Mutating a minibinder against a chalcone isomerase domain-containing protein

The most distinctive residue at this site on the target, a chalcone isomerase domain-containing protein, is a tryptophan on a strand, just ahead of a loop carrying a leucine and a phenylalanine. The binder facing it was a four-helix, 77-residue minibinder. Nothing was measured in a lab: every structure and outcome here came from computational prediction.

Target sequence: MRKLPSKSFKHSLFSLLFIVCVNSHHAIASNHLTDHLKMVGQGEMSWLFIDLYQASLYSPSGKYNEKQYPQALHIVYQKNIDKQHLISATEKEWQKLGLNPQQAPYWLDALGQLWPDIKKGDELLFMVEEDGSGYFYHNQKLLGAINSEQFSHAFLSIWLSQNTSEPQLRQQLIGK

Starting binder: SAEVRRMRRRLRRVRRLRRIARRLRRAPPSERKRILREAIAEAADEDGAIGEMFKDDEEFLEELRERLEEFLREAEQ

This is the structural model for those sequences.
């Protein structure tokens, strides 16, 4: 009669730990903050053949309709990015779109107070609620809100405008 | 048309990146960082914001070296 209960138990416990890690990975990927929404689409932002981030768009119906809230944009970063570069990139994209030049300096200042430096693997979620107010989450923790539908539209327009700098990413995000 | 001009710009960029990748393949180690920064400058848009993020990022530069070599190998087939 062979004694294998401790080996069998250790292998079972190891398998359970692996399953828990996989489930935790799936829970992070699904992000419980968007459980009440459906994915519209997902795409990757690449530059010089290198992935910078993956982005996903969410809506109640799983279809994109401009200015029909709530909506969420979820970004998983593949590189470290200092917040000064995130702010500079946001400013440049708004300039290219010609959006809200009078409000942009105040919005950029607010973002500079909200946003952290990004580490590889970090997540940023932008949730626009039914009233148009936008909320930022970093790794599922609330950073703060900007209570302006005008801001929320301008920020989402970086990815979702027909004049976006990244039209292929836009098509992927809106499910095309 | 705007679509044709966009396509021509993309093709010119691809040709320039291919030439840079060939230079990188033949370069001594001491010159690789400079050549990689040239590739970044070639791909930078008018604003250069993305290029500034990564021109001094050693992990990015090494990944770029690998991807440019892969890009050149695909072009040789």
């Amino acid at each position: 009669m062979r004694k294998l209960p401790s080996k069998s138990f250790k292998h079972s416990l190891f398998s359970l730990l692996f399953i828990v890690c996989v489930n935790s990975h799936h829970a992070i990927a699904s992000n419980h903050l968007t459980d009440h929404l459906k994915m519209v689409g997902q795409g990757e932002m690449s530059w010089l053949f290198i992935d910078l981030y993956q982005a996903s768009l969410y809506s109640p119906s799983g279809k994109y309709n401009e200015k029909q809230y709530p909506q969420a944009l979820h970004i998983v970063y593949q590189k470290n990015i200092d917040k000064q570069h995130l702010i500079s990139a946001t400013e440049k994209e708004w300039q290219k779109l010609g959006l809200n030049p009078q409000q942009a300096p105040y919005w950029l200042d607010a973002l500079g107070q909200l946003w952290p430096d990004i580490k590889k693997g970090d997540e940023l979620l932008f949730m626009v609620e039914e009233d148009g107010s936008g909320y930022f989450y970093h790794n599922q923790k609330l950073l703060g809100a900007i209570n302006s539908e005008q801001f929320s539209h301008a920020f989402l327009s970086i990815w979702l405008s027909q004049n976006t700098s990244e039209p292929q990413l836009r098509q992927q995000l809106i499910g095309k | 048309s705007a679509e044709v001009r966009r396509m021509r710009r993309r093709l010119r960029r691809v040709r320039r990146l291919r030439r840079i990748a060939r230079r990188l393949r033949r370069a001594p180690p001491s010159e690789r960082k400079r050549i990689l920064r040239e590739a970044i400058a070639e791909a930078a848009d008018e604003d250069g914001a993305i290029g500034e993020m990564f021109k001094d990022d050693e992990e990015f530069l090494e990944e770029l070296r690998e991807r440019l070599e892969e890009f050149l190998r695909e072009a040789e087939q």

In the starting model, binder Ile40, Ala43, Ile50 and Phe60 surrounded that tryptophan, Trp47. Binder helix 4 lay along target Leu48, Phe49 and Ile50, while helix 3 reached a target helix bearing His85, Lys92, Glu93 and Lys96. Each mutant was made from, and compared with, the best design so far, called the template. All mutations were in the binder.

What Ile40Val/Asp47Tyr/Phe54Tyr/Leu68Tyr did, basically, was cut predicted binding sharply. Binder Ile40 had rested on target Trp47, Phe54 on target Leu52 and Lys79, and Leu68 on target Phe49, while Asp47 grazed target Lys96. The mutant could not be placed reliably, so no single cause emerged, though three hydrophobic contacts had been shortened or made more polar at once.

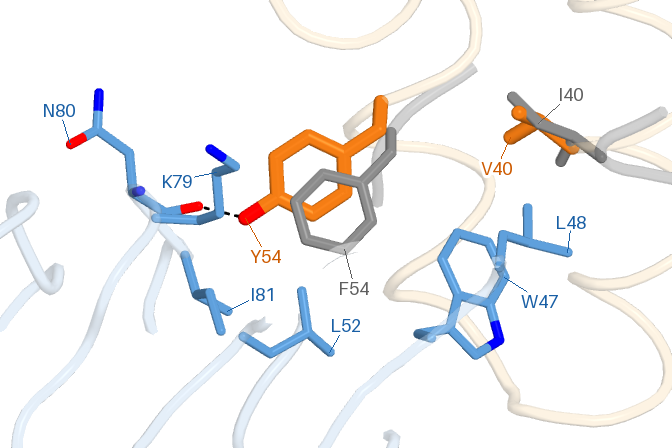
Phe54Tyr and Ile40Val near target Trp47, Leu52 and Lys79, with old side chains gray, new ones orange and target residues blue. Here and below, any dashes link polar atoms that lie close in one sampled model; the description keeps to bonds found in a majority of the models.

With Asp47Ser/Ile50Leu applied, predicted binding was enhanced. In the binder loop before helix 3, Ser47 lay against target Lys92 and hydrogen-bonded to target Glu93, an acid that probably suited a hydroxyl better than aspartate. Binder Leu50 kept the contact with target Trp47 and added target Leu52. The binder shifted, bringing its Phe54 onto the tryptophan but its Asp45 near the like-charged target Glu93. Either mutation could have supplied the gain, and both entered the template.

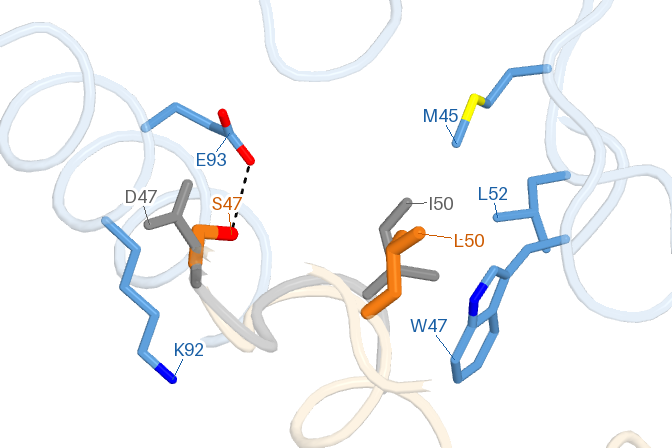
Ile50Leu and Asp47Ser with target Trp47, Leu52, Lys92 and Glu93, the old binder overlaid on the new pose.

The prediction for Ile40Thr/Glu46Lys/Leu50Glu/Glu52Leu was strongly affinity-reducing, with no dependable placement. Binder Ile40 and Leu50 had both covered target Trp47, and burying a hydroxyl and a carboxylate there would likely be costly. Binder Glu46 had formed a salt bridge to target Lys96 that lysine could not make, whereas Glu52 had been peripheral.

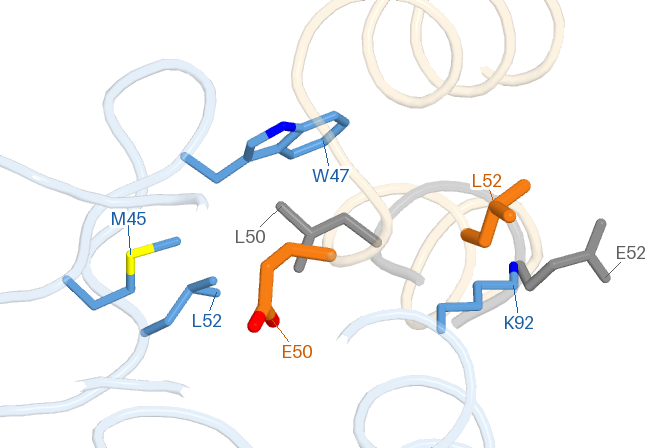
Leu50Glu and Glu52Leu with target Met45, Trp47, Leu52 and Lys92.

For Arg6Gln/Gly51Ala, the computed result was a gain in binding over the template. Position 6, in binder helix 1, had no consistent contact before or after. In helix 3, Gly51 had only brushed target Trp47, and alanine set a methyl group against it. That packing and alanine's preference for helices are the likely explanation, although the mutation was not tried alone. Both were carried forward.

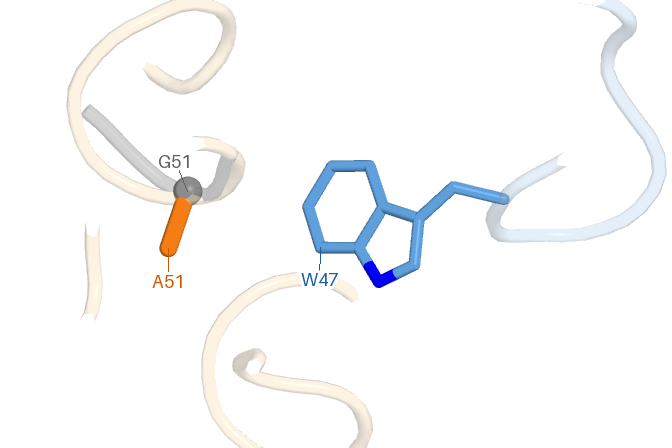
Gly51Ala beside target Trp47.

What Met53Ile/Leu64Ala did was greatly reduce modelled binding. Binder Met53 had spanned target Ile81 and His85, but the shorter, branched isoleucine reached only the histidine. In helix 4, Ala64 still touched target Leu48, as leucine had. The binder moved, and its Ala43 lost both that leucine and a backbone hydrogen bond to target Trp47. New backbone bonds elsewhere apparently did not compensate.

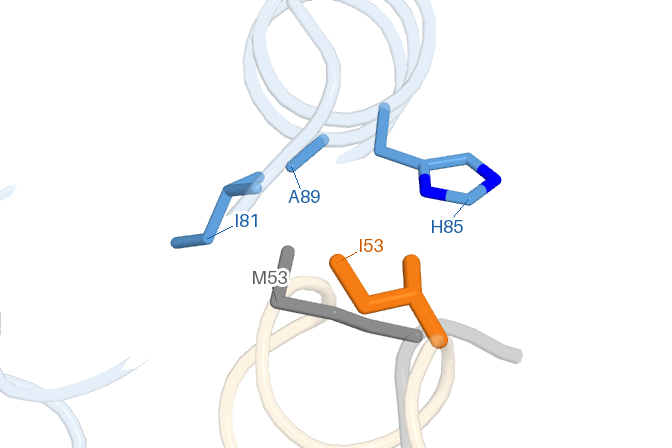
Met53Ile with target Ile81, His85 and Ala89.

With Glu46Asp/Leu64Ala applied, expected binding fell steeply, and no trustworthy complex was obtained. Both side chains became shorter, which may have strained the salt bridge to target Lys96 and thinned the packing around target Leu48.

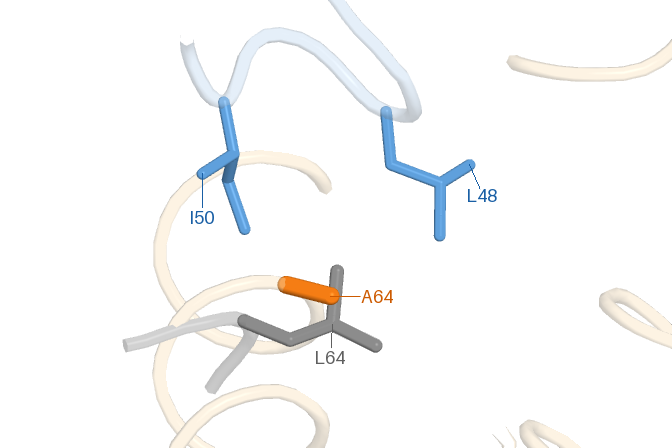
Leu64Ala with target Leu48 and Ile50.

Glu46Ala/Leu64Met was predicted to be affinity-reducing. Binder Ala46 still touched target Lys96 but could not pair with its charge, while Met64 retained the contact with target Leu48. The pose changed, and the backbone bond from binder Ala43 to target Trp47 disappeared. The lost polar interactions plausibly contributed.

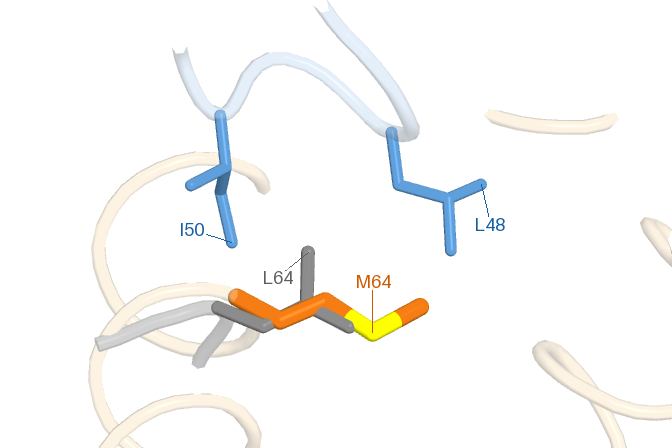
Leu64Met with target Leu48 and Ile50, the old binder overlaid on the new pose.

For Glu46His/Phe54Tyr/Glu63Asp/Leu64Val, modelled binding showed a loss relative to the template. Binder His46 traded the salt bridge with target Lys96 for a backbone hydrogen bond. Binder Tyr54 left target Trp47, lying against target Leu52, Lys79 and Ile81. Binder Asp63 preserved the salt bridge to target Lys79, and Val64 slid from target Leu48 to target Ile50. The shifted binder also lost contacts with target Phe49 and Lys92, so the cost may have been spread widely.

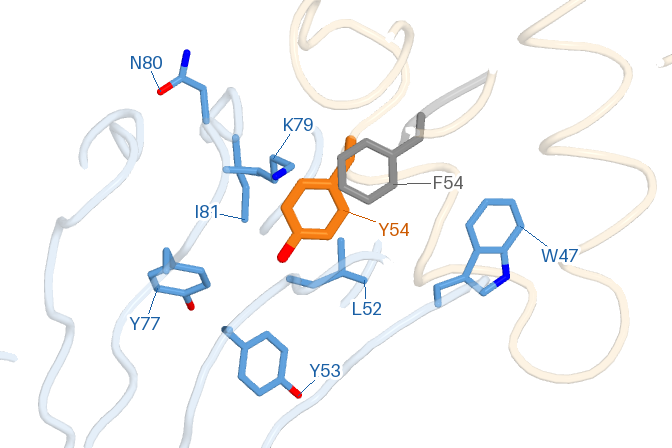
Phe54Tyr with target Trp47, Leu52, Lys79 and Ile81.

What Glu46Asp/Ser47Ala did was lower predicted binding by a wide margin. Binder Asp46, one carbon shorter than glutamate, scarcely reached target Lys96. Binder Ala47 had no hydroxyl for target Glu93 and, as the pose shifted, moved from target Lys92 to target Trp47. The loop seemed to have lost its polar hold on the target helix.

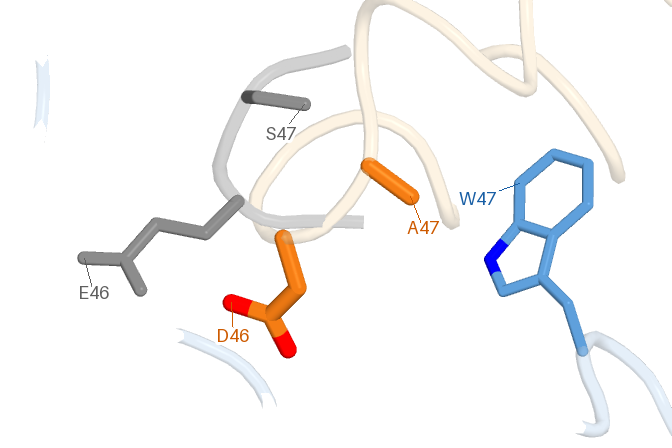
Ser47Ala and Glu46Asp with target Trp47, the old binder overlaid on the new pose.

With Arg10Ala/Met53Lys applied, computed binding was much reduced. Binder position 10 had no lasting contact either way. Binder Lys53 kept target His85 and hydrogen-bonded to the backbone of target Asn80, but gave up target Ile81. The binder moved, separating its Ser47 from target Glu93 and its Ala49 from target Ala89. A new hydrogen bond was apparently a poor exchange for methionine's nonpolar fit.

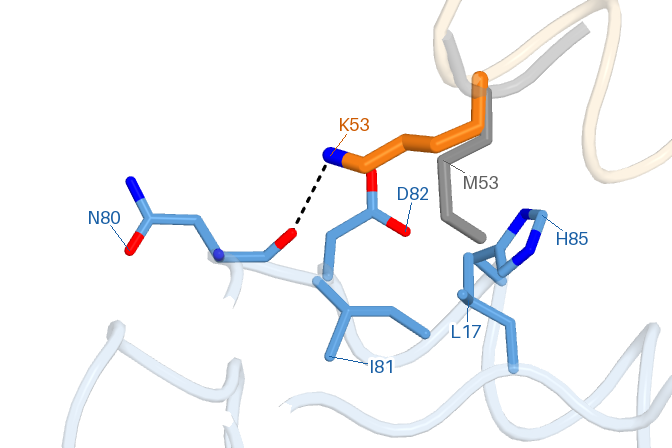
Met53Lys with target Asn80, Ile81 and His85, the old binder overlaid on the new pose.

The prediction for Ala44Phe/Leu50Asp/Glu63Tyr/Arg67Val was severely affinity-reducing, and the binder's position was uncertain. Aspartate put a charge where leucine had covered target Trp47 and Leu52, and tyrosine removed the acid paired with target Lys79. Binder Arg67 had leaned on target Phe49, and Ala44 had skimmed the tryptophan. Any of these changes could have hurt.

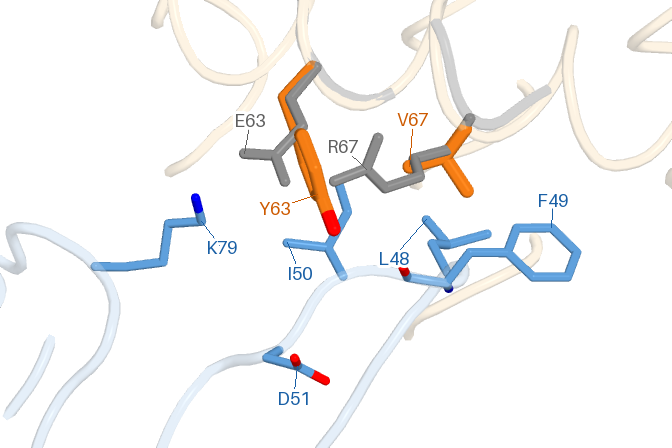
Glu63Tyr and Arg67Val with target Phe49, Ile50 and Lys79, the mutant overlaid on the template's pose.

For Glu46Asp/Leu68Ile, the result was a loss in predicted binding. Binder Asp46 touched target Lys96 without forming the salt bridge, again suggesting too short a reach. Binder Ile68 lost leucine's faint contact with target Phe49. That ring gained binder Leu17 but lost binder Arg67, and the backbone bond from binder Ala43 to target Trp47 went too.

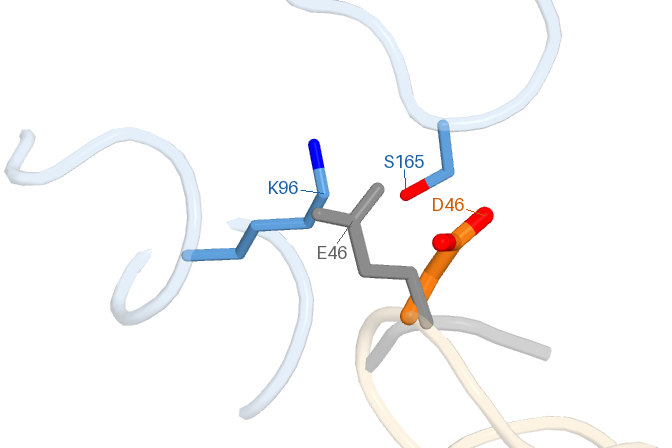
Glu46Asp with target Lys96 and Ser165.

What Leu17Ala/Ile20His/Glu46Arg/Phe71Gln did was boost predicted binding. Binder Arg46 gave up the salt bridge yet lay along target Lys96, reached target Ser165 and Pro167, and hydrogen-bonded to the backbone of target Thr164. Its length and guanidinium group may have offered more than the charge pair had. In helix 1, Ala17 met target Phe49 where leucine had grazed target Leu48, and position 20 stayed off the interface. Binder Gln71 kept phenylalanine's contact with target Phe49. Arginine's share was not isolated, and all four joined the template.

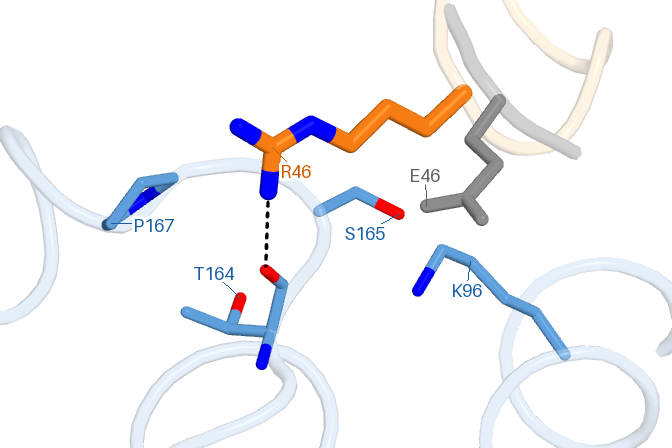
Glu46Arg with target Lys96, Thr164, Ser165 and Pro167.

With Ala51Leu/Gln71Phe applied, modelled binding dropped heavily. Binder Leu51 made less contact with target Trp47 than alanine had, suggesting that it did not fit. Binder Arg46 also lost target Lys96, and Ser47 its bond to target Glu93. The restored Phe71 still met target Phe49, making position 51 the likelier culprit.

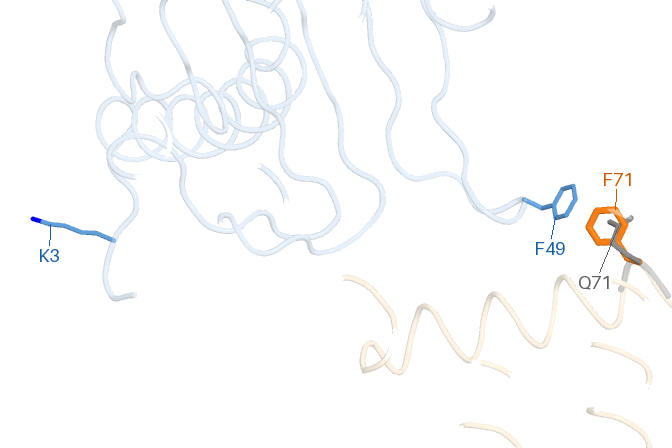
Gln71Phe with target Lys3 and Phe49.

Arg10His/Ala51Val was predicted to be roughly affinity-neutral. Binder position 10 exchanged a glancing contact with target Gln168 for one with target Phe49. Binder Val51 sat against target Trp47 as alanine had, so a little extra bulk seemed tolerable. The template stayed unchanged.

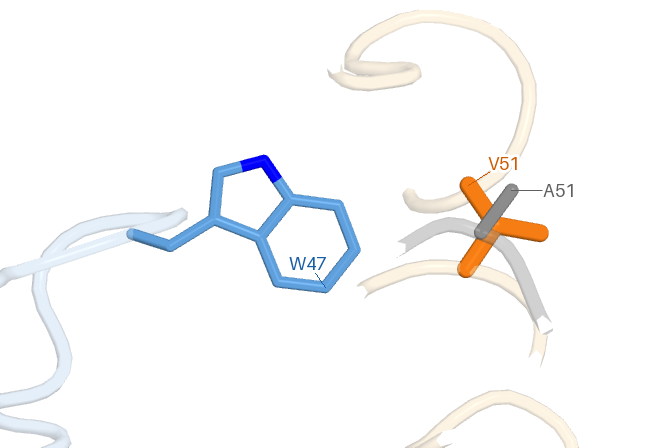
Ala51Val beside target Trp47.

For Ala51Gln/Phe60Tyr, computed binding fell below the template's. Binder Gln51 still touched target Trp47. In helix 4, Tyr60 hydrogen-bonded to that tryptophan's backbone but lost phenylalanine's contact with target Leu48. The binder's own backbone bond to the tryptophan moved from Ala43 to Ala44, and binder Leu50 lost target Leu52. Larger, more polar groups probably disturbed this snug cluster.

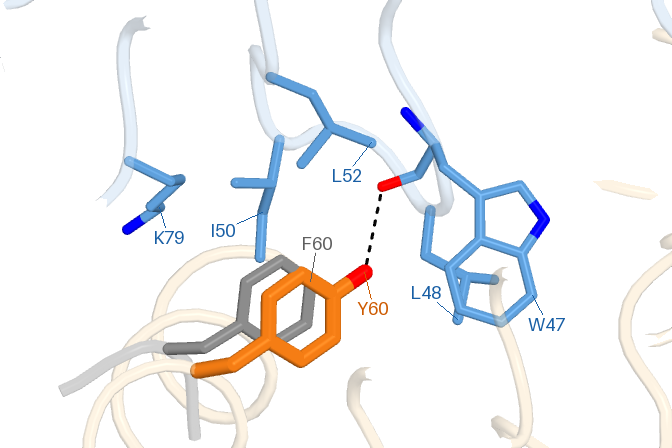
Phe60Tyr with target Trp47, Leu48 and Ile50.

The best design overall carried Arg6Gln/Leu17Ala/Ile20His/Glu46Arg/Asp47Ser/Ile50Leu/Gly51Ala/Phe71Gln. It was predicted to bind far better than the starting design, with a confidently modelled interface in which binder Gln6 also hydrogen-bonded to target Gln168.

Final binder: SAEVRQMRRRLRRVRRARRHARRLRRAPPSERKRILREAIAEAADRSGALAEMFKDDEEFLEELRERLEEQLREAEQ

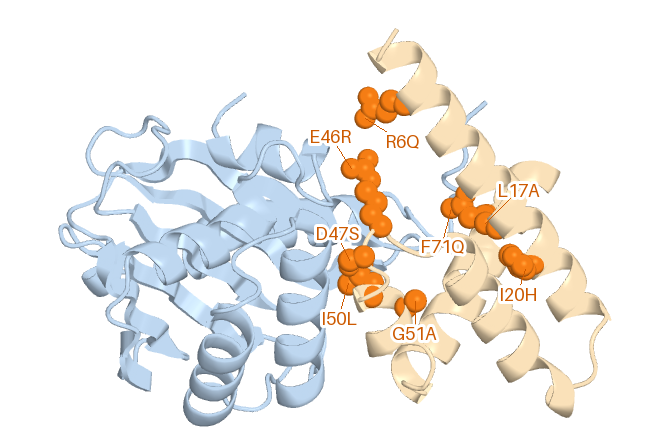
The final complex, with the target pale blue, the binder pale orange and side chains that differ from the start as orange spheres.

For this target, the predictions favored a close nonpolar enclosure of its Trp47, built from binder Ile40, Leu50, Phe54 and Phe60, with alanine or valine at 51 and a backbone hydrogen bond from Ala43. Around it, they favored keeping binder Met53 against target Ile81 and His85, Leu64 against target Leu48, and an acid at 63 for target Lys79, with helices 1 and 4 covering target Phe49. In the binder loop, they preferred serine at 47 for target Glu93 and arginine at 46 to reach the target loop around Thr164. The things to avoid in the binder, all inferred from combined mutations, were charge at 50, leucine or glutamine at 51, isoleucine or lysine at 53, tyrosine at 54 or 60, and shorter side chains at 46 or 64.